A binder at this site has to handle charge and grease side by side: the helices of the target, an HTH MarR-type domain-containing protein from Actinomycetota, present arginines and a glutamate next to a patch of nonpolar side chains. The binder here is a nanobody (VHH). Structures and outcomes are all computed rather than measured, with each shift in binding reflecting how a prediction model rates that variant's interface.

Target sequence: MKPSAEQSRYIETVGRFWESVSGSRTAGRLLGWLMICEPVHQSAADLISTLDVSAGSVSTQMRVLERLDLVERVTFPGDRARYYQLQPDAWMRAMHNEQERLIAMRKVAEAGQAVLPNSRPERVLGLAETTSLLIDEWPALMERIAERAKQGRQ

Starting nanobody: EVQLVESGGGLVQAGGSLRLSCAASGFTVGDFEMTWYRQAPGKEREWVAAITSRGRLDYADSVKGRFTISRDNSKNTVYLQMNSLKPEDTAVYYCNVLDLGFFFRVNFYWGQGTQVTVSS

Predicted structure:
Amino acid sequence: MKPSAEQSRYIETVGRFWESVSGSRTAGRLLGWLMICEPVHQSAADLISTLDVSAGSVSTQMRVLERLDLVERVTFPGDRARYYQLQPDAWMRAMHNEQERLIAMRKVAEAGQAVLPNSRPERVLGLAETTSLLIDEWPALMERIAERAKQGRQ
Amino acid sequence: EVQLVESGGGLVQAGGSLRLSCAASGFTVGDFEMTWYRQAPGKEREWVAAITSRGRLDYADSVKGRFTISRDNSKNTVYLQMNSLKPEDTAVYYCNVLDLGFFFRVNFYWGQGTQVTVSS
């Protein structure tokens, strides 16, 4: 099935956005379709046909989107095909998991201790403090955001 | 500096076996998801197999049951054992590490590839 003109514009909008943050326009186009598609679950063949993308691109980019916890694989009894769909609460889950990457930034902050300047050492120490607070507060922040999102949907 | 060096490719008859190696430097293979991809002539690169940091294995349907991914952390090396090879497995095989950064940043690091040719 072909996307409508409006759906195609949305897919390309998500594609451009995702290219700017992650480096992959194709992953963005796949993600954009999975956000609006009917039915919610799509096979690799569905994605290839609908978006005119290669099987290789689907294979590669779906792996990335799964690692970001935005997409999940699903299977059904009696059906050997592999399907993909947007994770339930994909965006909140993905944002919550970003804490893991903030911990990697902590290594940069820690390296600054070896090179503390005499003048305005807060240039270095401020990174360490900001990163530590962000990591510590991230789960509570994500919980508050998720709760507000539920209230808005109700 | 992240480097990945594939080896073990070559010419093999259909039904034969090859073992590919991917020697890594600049990071510890056990800490990341390591993946094999392949690119056949005239086609885009496609995912083949993955091993996660926790040791979970996953395979493309086209190779499941024939290929086995593994790693040796003491040698910082990932392997792809390829059995029951078919002409359609002919491709350049690439090792890859996926590095995720803050705010959905994605970095792929690739090796140079090793050619596998399966004759009928």

Numbering runs sequentially along each chain, not by an antibody scheme. At the start, the nanobody's Glu33, Asp58 and Asp61 pair with target arginines, while its CDR3 loop lays a run of hydrophobic residues along the helices. Each candidate is made from the best design so far, called the parent, and compared with it.

The first candidate combines Asp58Asn and Tyr59Asn in CDR2 with Phe104Trp in CDR3, and its predicted affinity is lower. In the parent, Asp58 forms salt bridges with the target's Arg63 and Arg73, Tyr59 grazes target Arg82, and Phe104 nestles among target Trp18, Leu68, Ala94, Met95 and Glu98. Losing the charge or crowding that pocket could each be costly, but the model cannot place the variant reliably, so its new contacts are unknown.

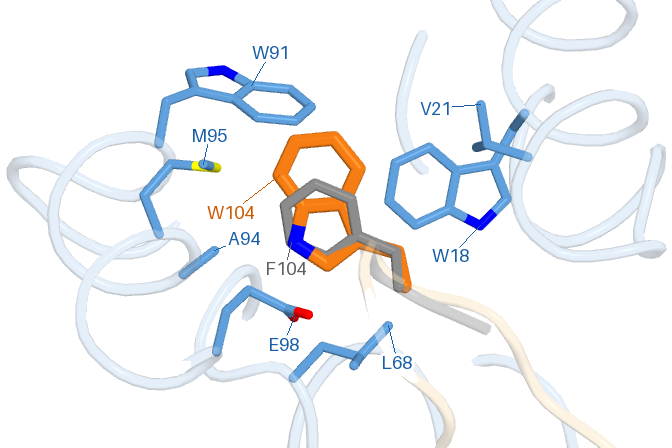
Phe104Trp near target Trp18, Leu68, Met95 and Glu98, with the old side chain in gray, the new one in orange and target residues in blue. Here and below, any dashes link polar atoms that lie close in one sampled model; some don't hold up in repeat predictions, and the text doesn't count them.

Asp58Glu, Leu100Asp and Phe103Tyr together are expected to reduce affinity sharply. The binder's Leu100 lies against target Leu68 and Arg101, and its Phe103 against target Val21 and Met95. The changes bring a charge and a hydroxyl to these largely nonpolar contacts and lengthen the acid at 58. No dependable arrangement emerges to show which matters most.

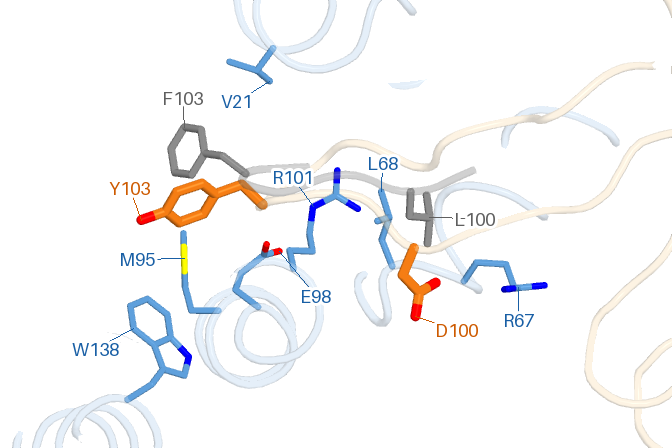
Leu100Asp and Phe103Tyr with target Val21, Leu68, Met95 and Arg101.

With Asp58His, Gly101Ser and Phe104Leu, the nanobody is far less likely to bind, by the model. Histidine gives up the negative charge facing two target arginines, serine adds a side chain where glycine only brushes target Glu98 and Arg101, and leucine removes an aromatic ring. Any of these might contribute, and the variant's position on the target is uncertain.

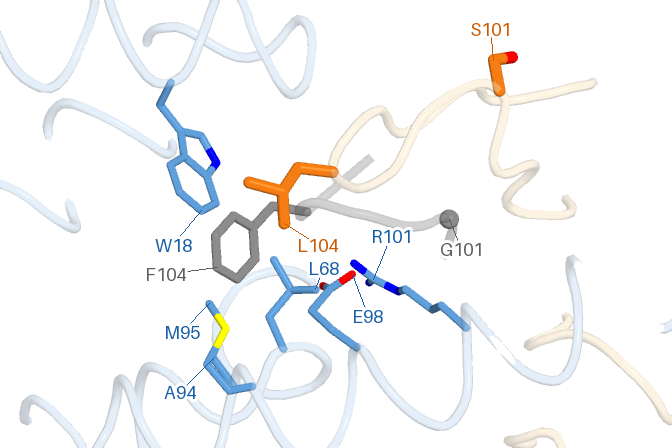
Phe104Leu and Gly101Ser among target Trp18, Leu68, Glu98 and Arg101.

Phe102His, alone in CDR3, is predicted to destabilize the complex severely. The parent's phenyl ring rests on target Glu98, Leu102 and Trp138. Histidine is also flat but is smaller and more polar, and it yields no convincing binding mode. This suggests that the spot calls for a hydrophobic surface as well as a ring shape.

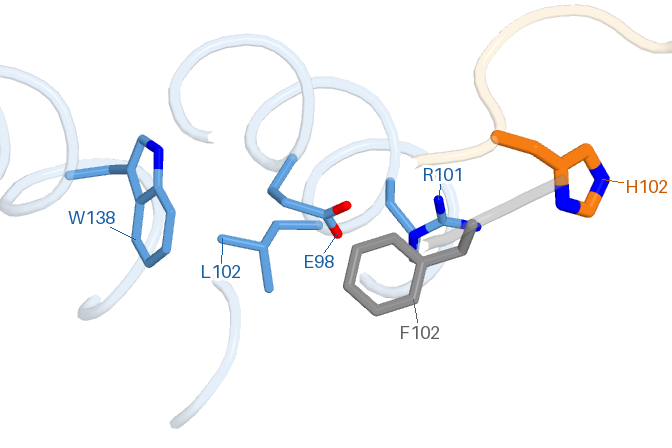
Phe102His beside target Glu98, Arg101, Leu102 and Trp138.

Predicted affinity is also much lower for Phe104Asn. The binder's Phe104 fills a mostly hydrophobic pocket while its backbone hydrogen bonds to target Glu98. A small amide would probably leave that space underfilled and bury polar atoms, although the modelled complex is too uncertain to confirm it.

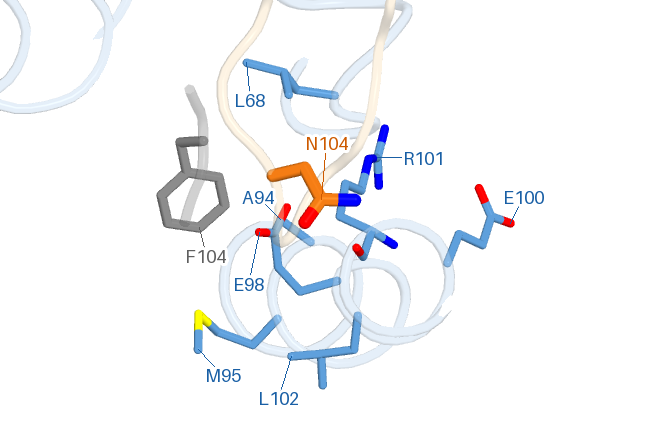
Phe104Asn, laid onto the parent's pose, near target Leu68, Ala94, Met95 and Glu98.

A candidate carrying Glu33Asp in CDR1, Asp58Glu and Phe102Tyr is far inferior by the score. The parent's Glu33 bridges to target Arg63 and Arg67. Both acid swaps keep the charge but alter its reach, and tyrosine adds a hydroxyl to the ring that meets target Leu102 and Trp138. Conservative as they look, the three leave the model without a firm placement, and their effects cannot be separated.

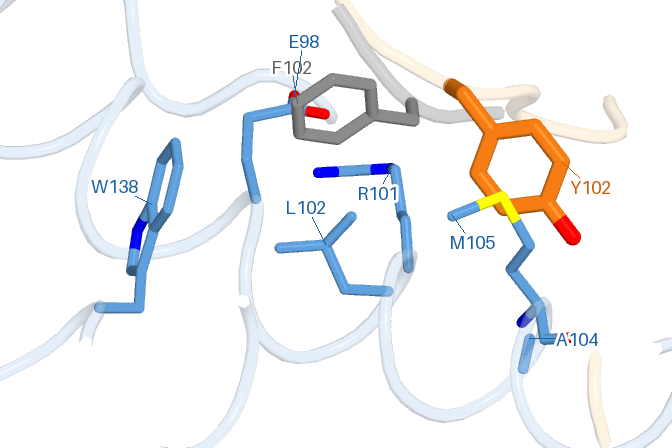
Phe102Tyr with target Glu98, Leu102, Met105 and Trp138.

Combining Phe102Glu, Phe103Leu and Phe104Trp is expected to reduce affinity greatly. All three consecutive CDR3 phenylalanines are replaced, and an acid now takes the place of a ring that touched target Glu98. Charge repulsion and a poorer fit are both plausible, but there are no trustworthy new contacts to check.

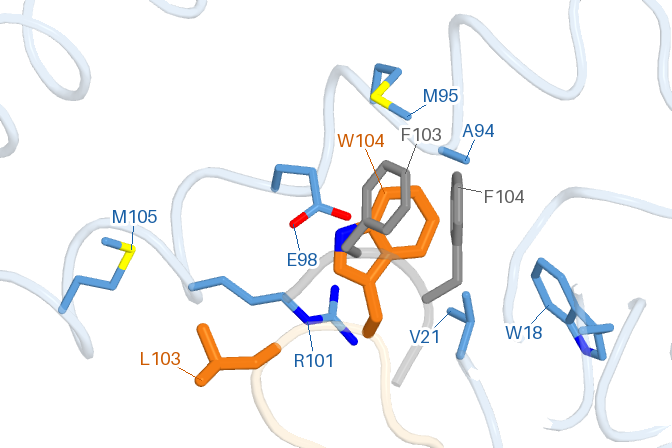
Phe104Trp and Phe103Leu near target Trp18, Val21, Met95 and Glu98.

Leu100Ala, Phe103Tyr and Phe104Leu make binding much less likely, by the model. Two of the changes shrink binder side chains that share target Leu68 as a partner, which may strip away too much nonpolar contact. The docking is unresolved, and the tyrosine's part is unknown.

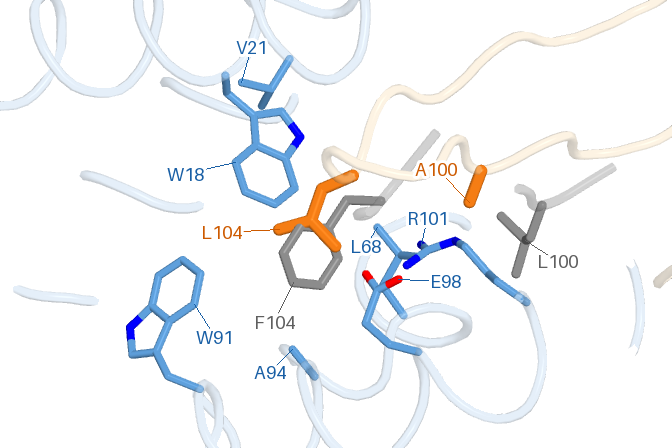
Phe104Leu and Leu100Ala with target Trp18, Leu68, Ala94 and Arg101.

On its own, Glu33Ile gives a far lower predicted affinity. Isoleucine cannot replace the salt bridges that the binder's glutamate makes with target Arg63 and Arg67, and the model finds no reliable fit. The likely lesson is that this arginine cluster needs a countercharge here.

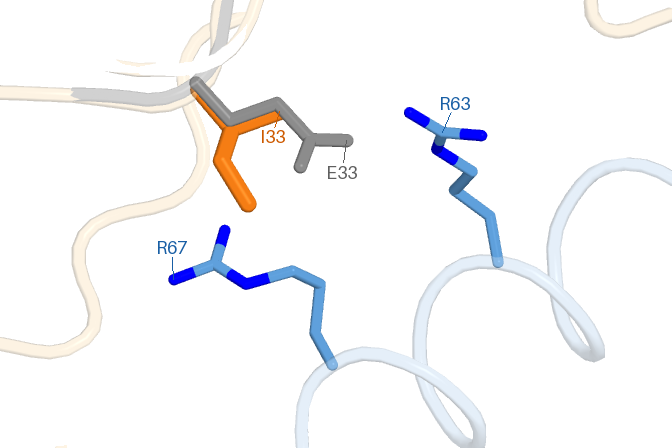
Glu33Ile, laid onto the parent's pose, facing target Arg63 and Arg67.

Gly101Ala is predicted to destabilize the complex strongly. The binder's glycine has only glancing contact with target Glu98 and Arg101, so contacts do not explain the result, and the variant's pose is uncertain. Perhaps CDR3 needs a backbone shape or a close approach that even a methyl group hinders.

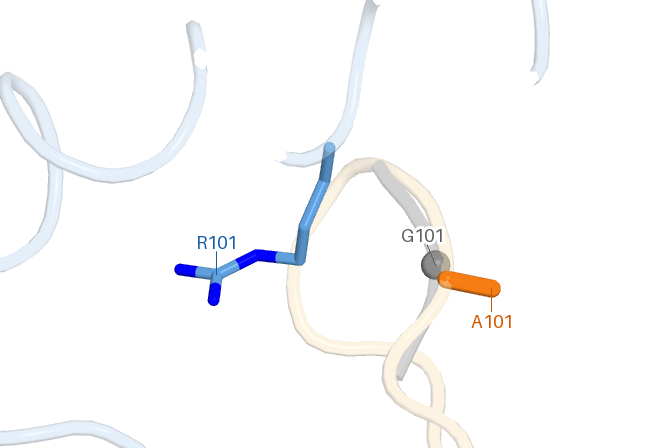
Gly101Ala next to target Arg101.

Glu33Asp comes next with Thr52Ile and Ser53Pro in CDR2, and predicted affinity is higher. The shorter Asp33 keeps the salt bridge and close contact with target Arg67 but loses the bridge to Arg63. The binder's Thr52 and Ser53 had no steady partners, whereas Ile52 now leans on target Arg67 and Pro53 just reaches it. Binder Leu98 also gains contact with target Val64. Covering the arginine's hydrocarbon stem while pairing its charge may be what helps, though no single change can be credited. All three are carried into the new parent.

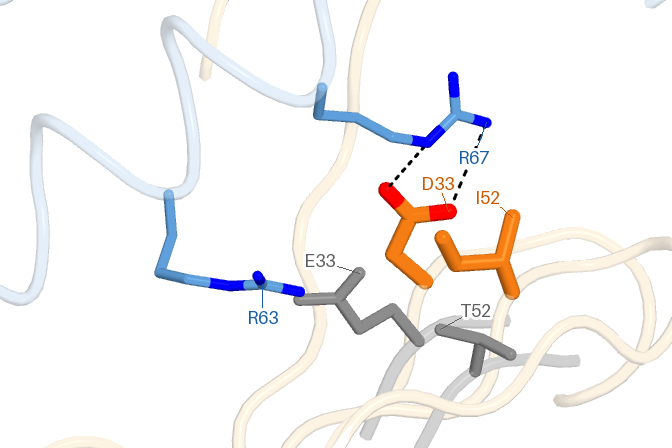
Glu33Asp and Thr52Ile with target Arg63 and Arg67.

Phe103Gly is expected to enhance affinity. The binder loses the ring's contacts with target Val21 and Met95 but keeps the backbone hydrogen bond to target Glu98, and its framework residue Glu44 gains contact with target Gly56. The ring is evidently dispensable, and glycine may let the loop settle more comfortably. This candidate becomes the parent.

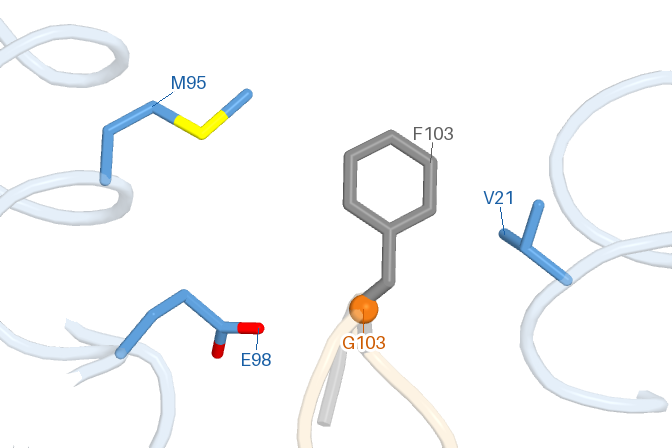
Phe103Gly beside target Val21, Met95 and Glu98.

At the same position, Gly103Asp is far inferior by the score. The parent's backbone here bonds to target Glu98, so aspartate would bring one negative charge close to another. Since both phenylalanine and glycine are accommodated, charge seems a likelier cause than size, but no credible pose is available to show it.

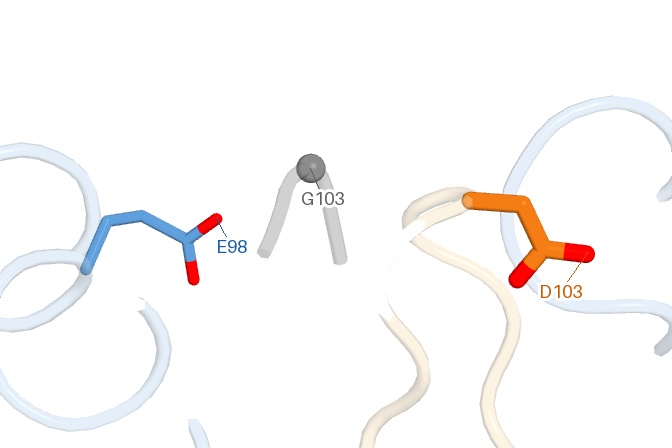
Gly103Asp, laid onto the parent's pose, near target Glu98.

Predicted affinity falls steeply with Ala50Glu in CDR2 plus Leu98Asp and Phe104Trp in CDR3. The binder's Ala50 skims target Arg63, and its Leu98 lies along target Val64 and Arg67. Acids might seem suited to those arginines, but one sacrifices a hydrophobic contact, and tryptophan may crowd the pocket at 104. With the complex poorly defined, the cause stays open.

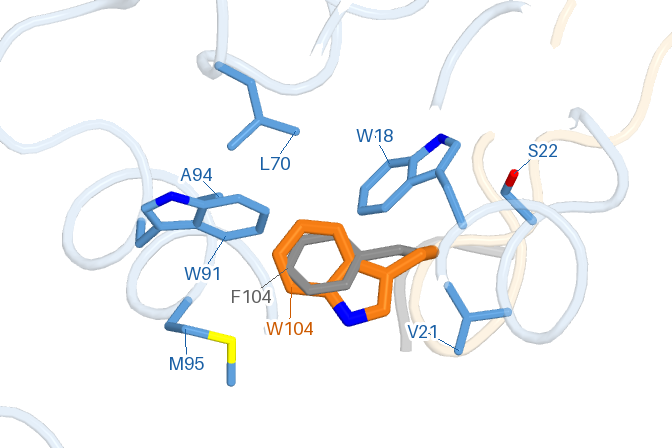
Phe104Trp among target Trp18, Val21, Trp91 and Met95.

The model rates a candidate with Leu98Gln, Leu100Tyr and Phe104Arg as much less likely to bind. Between them, the parent's two leucines cover target Val64, Arg67, Leu68 and Arg101. Both become more polar, and a positive charge replaces the ring in the hydrophobic pocket. Lost nonpolar packing is a reasonable guess, as the new contacts cannot be established.

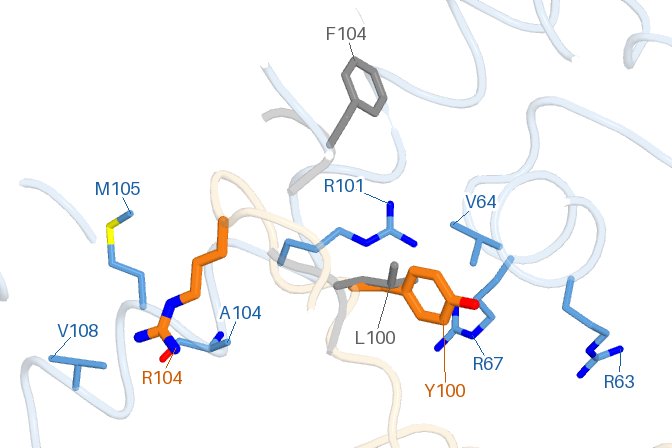
Phe104Arg and Leu100Tyr, laid onto the parent's pose, with target Val64, Arg67, Arg101 and Met105.

Phe108Gln, late in CDR3, is predicted to stabilize the complex. The phenylalanine sat against target Thr60 and Val64, while glutamine makes only slight contact with Val64. The binder's framework residue Trp110 now meets target Thr60, so removing the ring may make room for a neighbor to fit better. The change is kept in the parent.

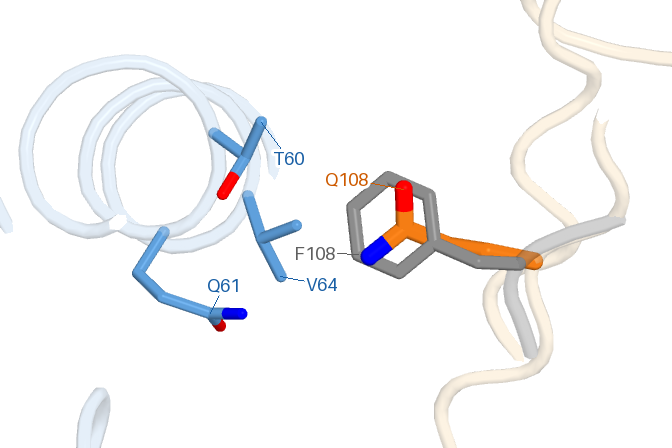
Phe108Gln with target Thr60, Gln61 and Val64.

Phe104Ile is expected to reduce affinity drastically, and it leaves the model unsure where the nanobody sits. Isoleucine is hydrophobic, but its short, branched shape probably cannot span the pocket between target Trp18, Leu68 and Met95 as a flat ring does. Together with the asparagine result, this suggests that size and shape matter here along with hydrophobicity.

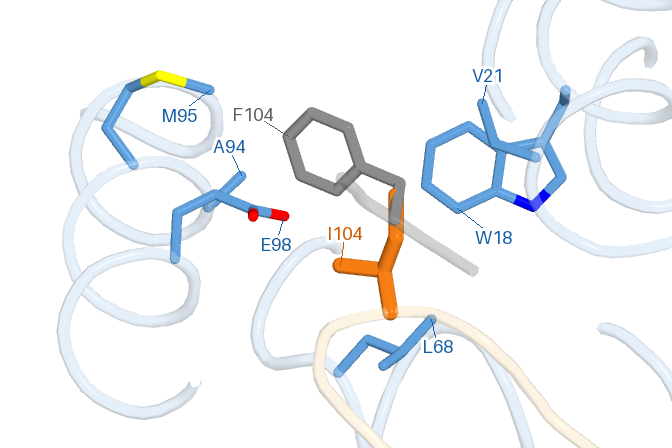
Phe104Ile among target Trp18, Leu68, Ala94 and Met95.

The best design overall carries Glu33Asp, Thr52Ile, Ser53Pro, Phe103Gly and Phe108Gln. Its predicted affinity is far higher than that of the starting nanobody, though confidence in the modelled interface is only moderate.

Final nanobody: EVQLVESGGGLVQAGGSLRLSCAASGFTVGDFDMTWYRQAPGKEREWVAAIIPRGRLDYADSVKGRFTISRDNSKNTVYLQMNSLKPEDTAVYYCNVLDLGFGFRVNQYWGQGTQVTVSS

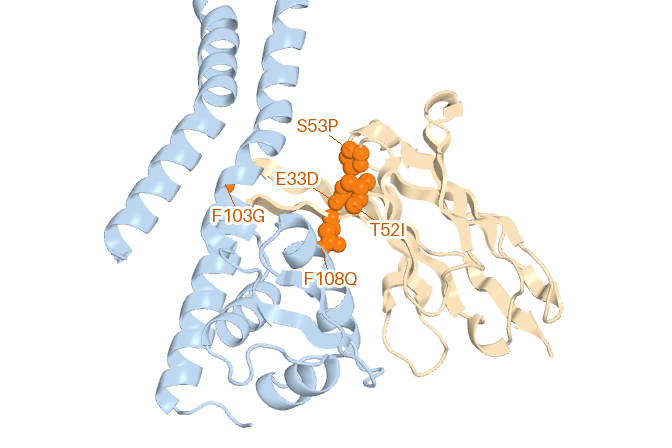
The whole final complex, with the target in pale blue, the binder in pale orange and the side chains that differ from the start as orange spheres.

For this target, the predictions favor a hydrophobic CDR3 anchor supported by acids. The anchor is phenylalanine at binder position 104, in the pocket of target Trp18, Leu68, Ala94 and Met95, and at 102, against target Leu102 and Trp138. Binder Leu98, Leu100 and Val106 extend the nonpolar surface, although none is tested alone. Glycine is preferred at binder positions 101 and 103, and the backbone at 103 and 104 hydrogen bonds to target Glu98.

On the charged side, the predictions favor an acid at binder position 33, with Asp33 and Ile52 meeting target Arg67 together. Binder Asp58 pairs with target Arg63 and Arg73, and every candidate that replaces it fares worse, always in company with other changes. The final model also pairs binder Asp61 with target Arg82 and binder Asp31 with target Lys107, and has framework Tyr37, Trp47 and Trp110 against the helix bearing target Thr60 and Arg63.

By these predictions, the things to avoid in the binder are smaller or more polar replacements at 102 and 104, even a small side chain at 101, an acid at 103 and loss of the charge at 33. Not every aromatic contact is worth keeping, since glycine at 103 and glutamine at 108 are both favored over phenylalanine.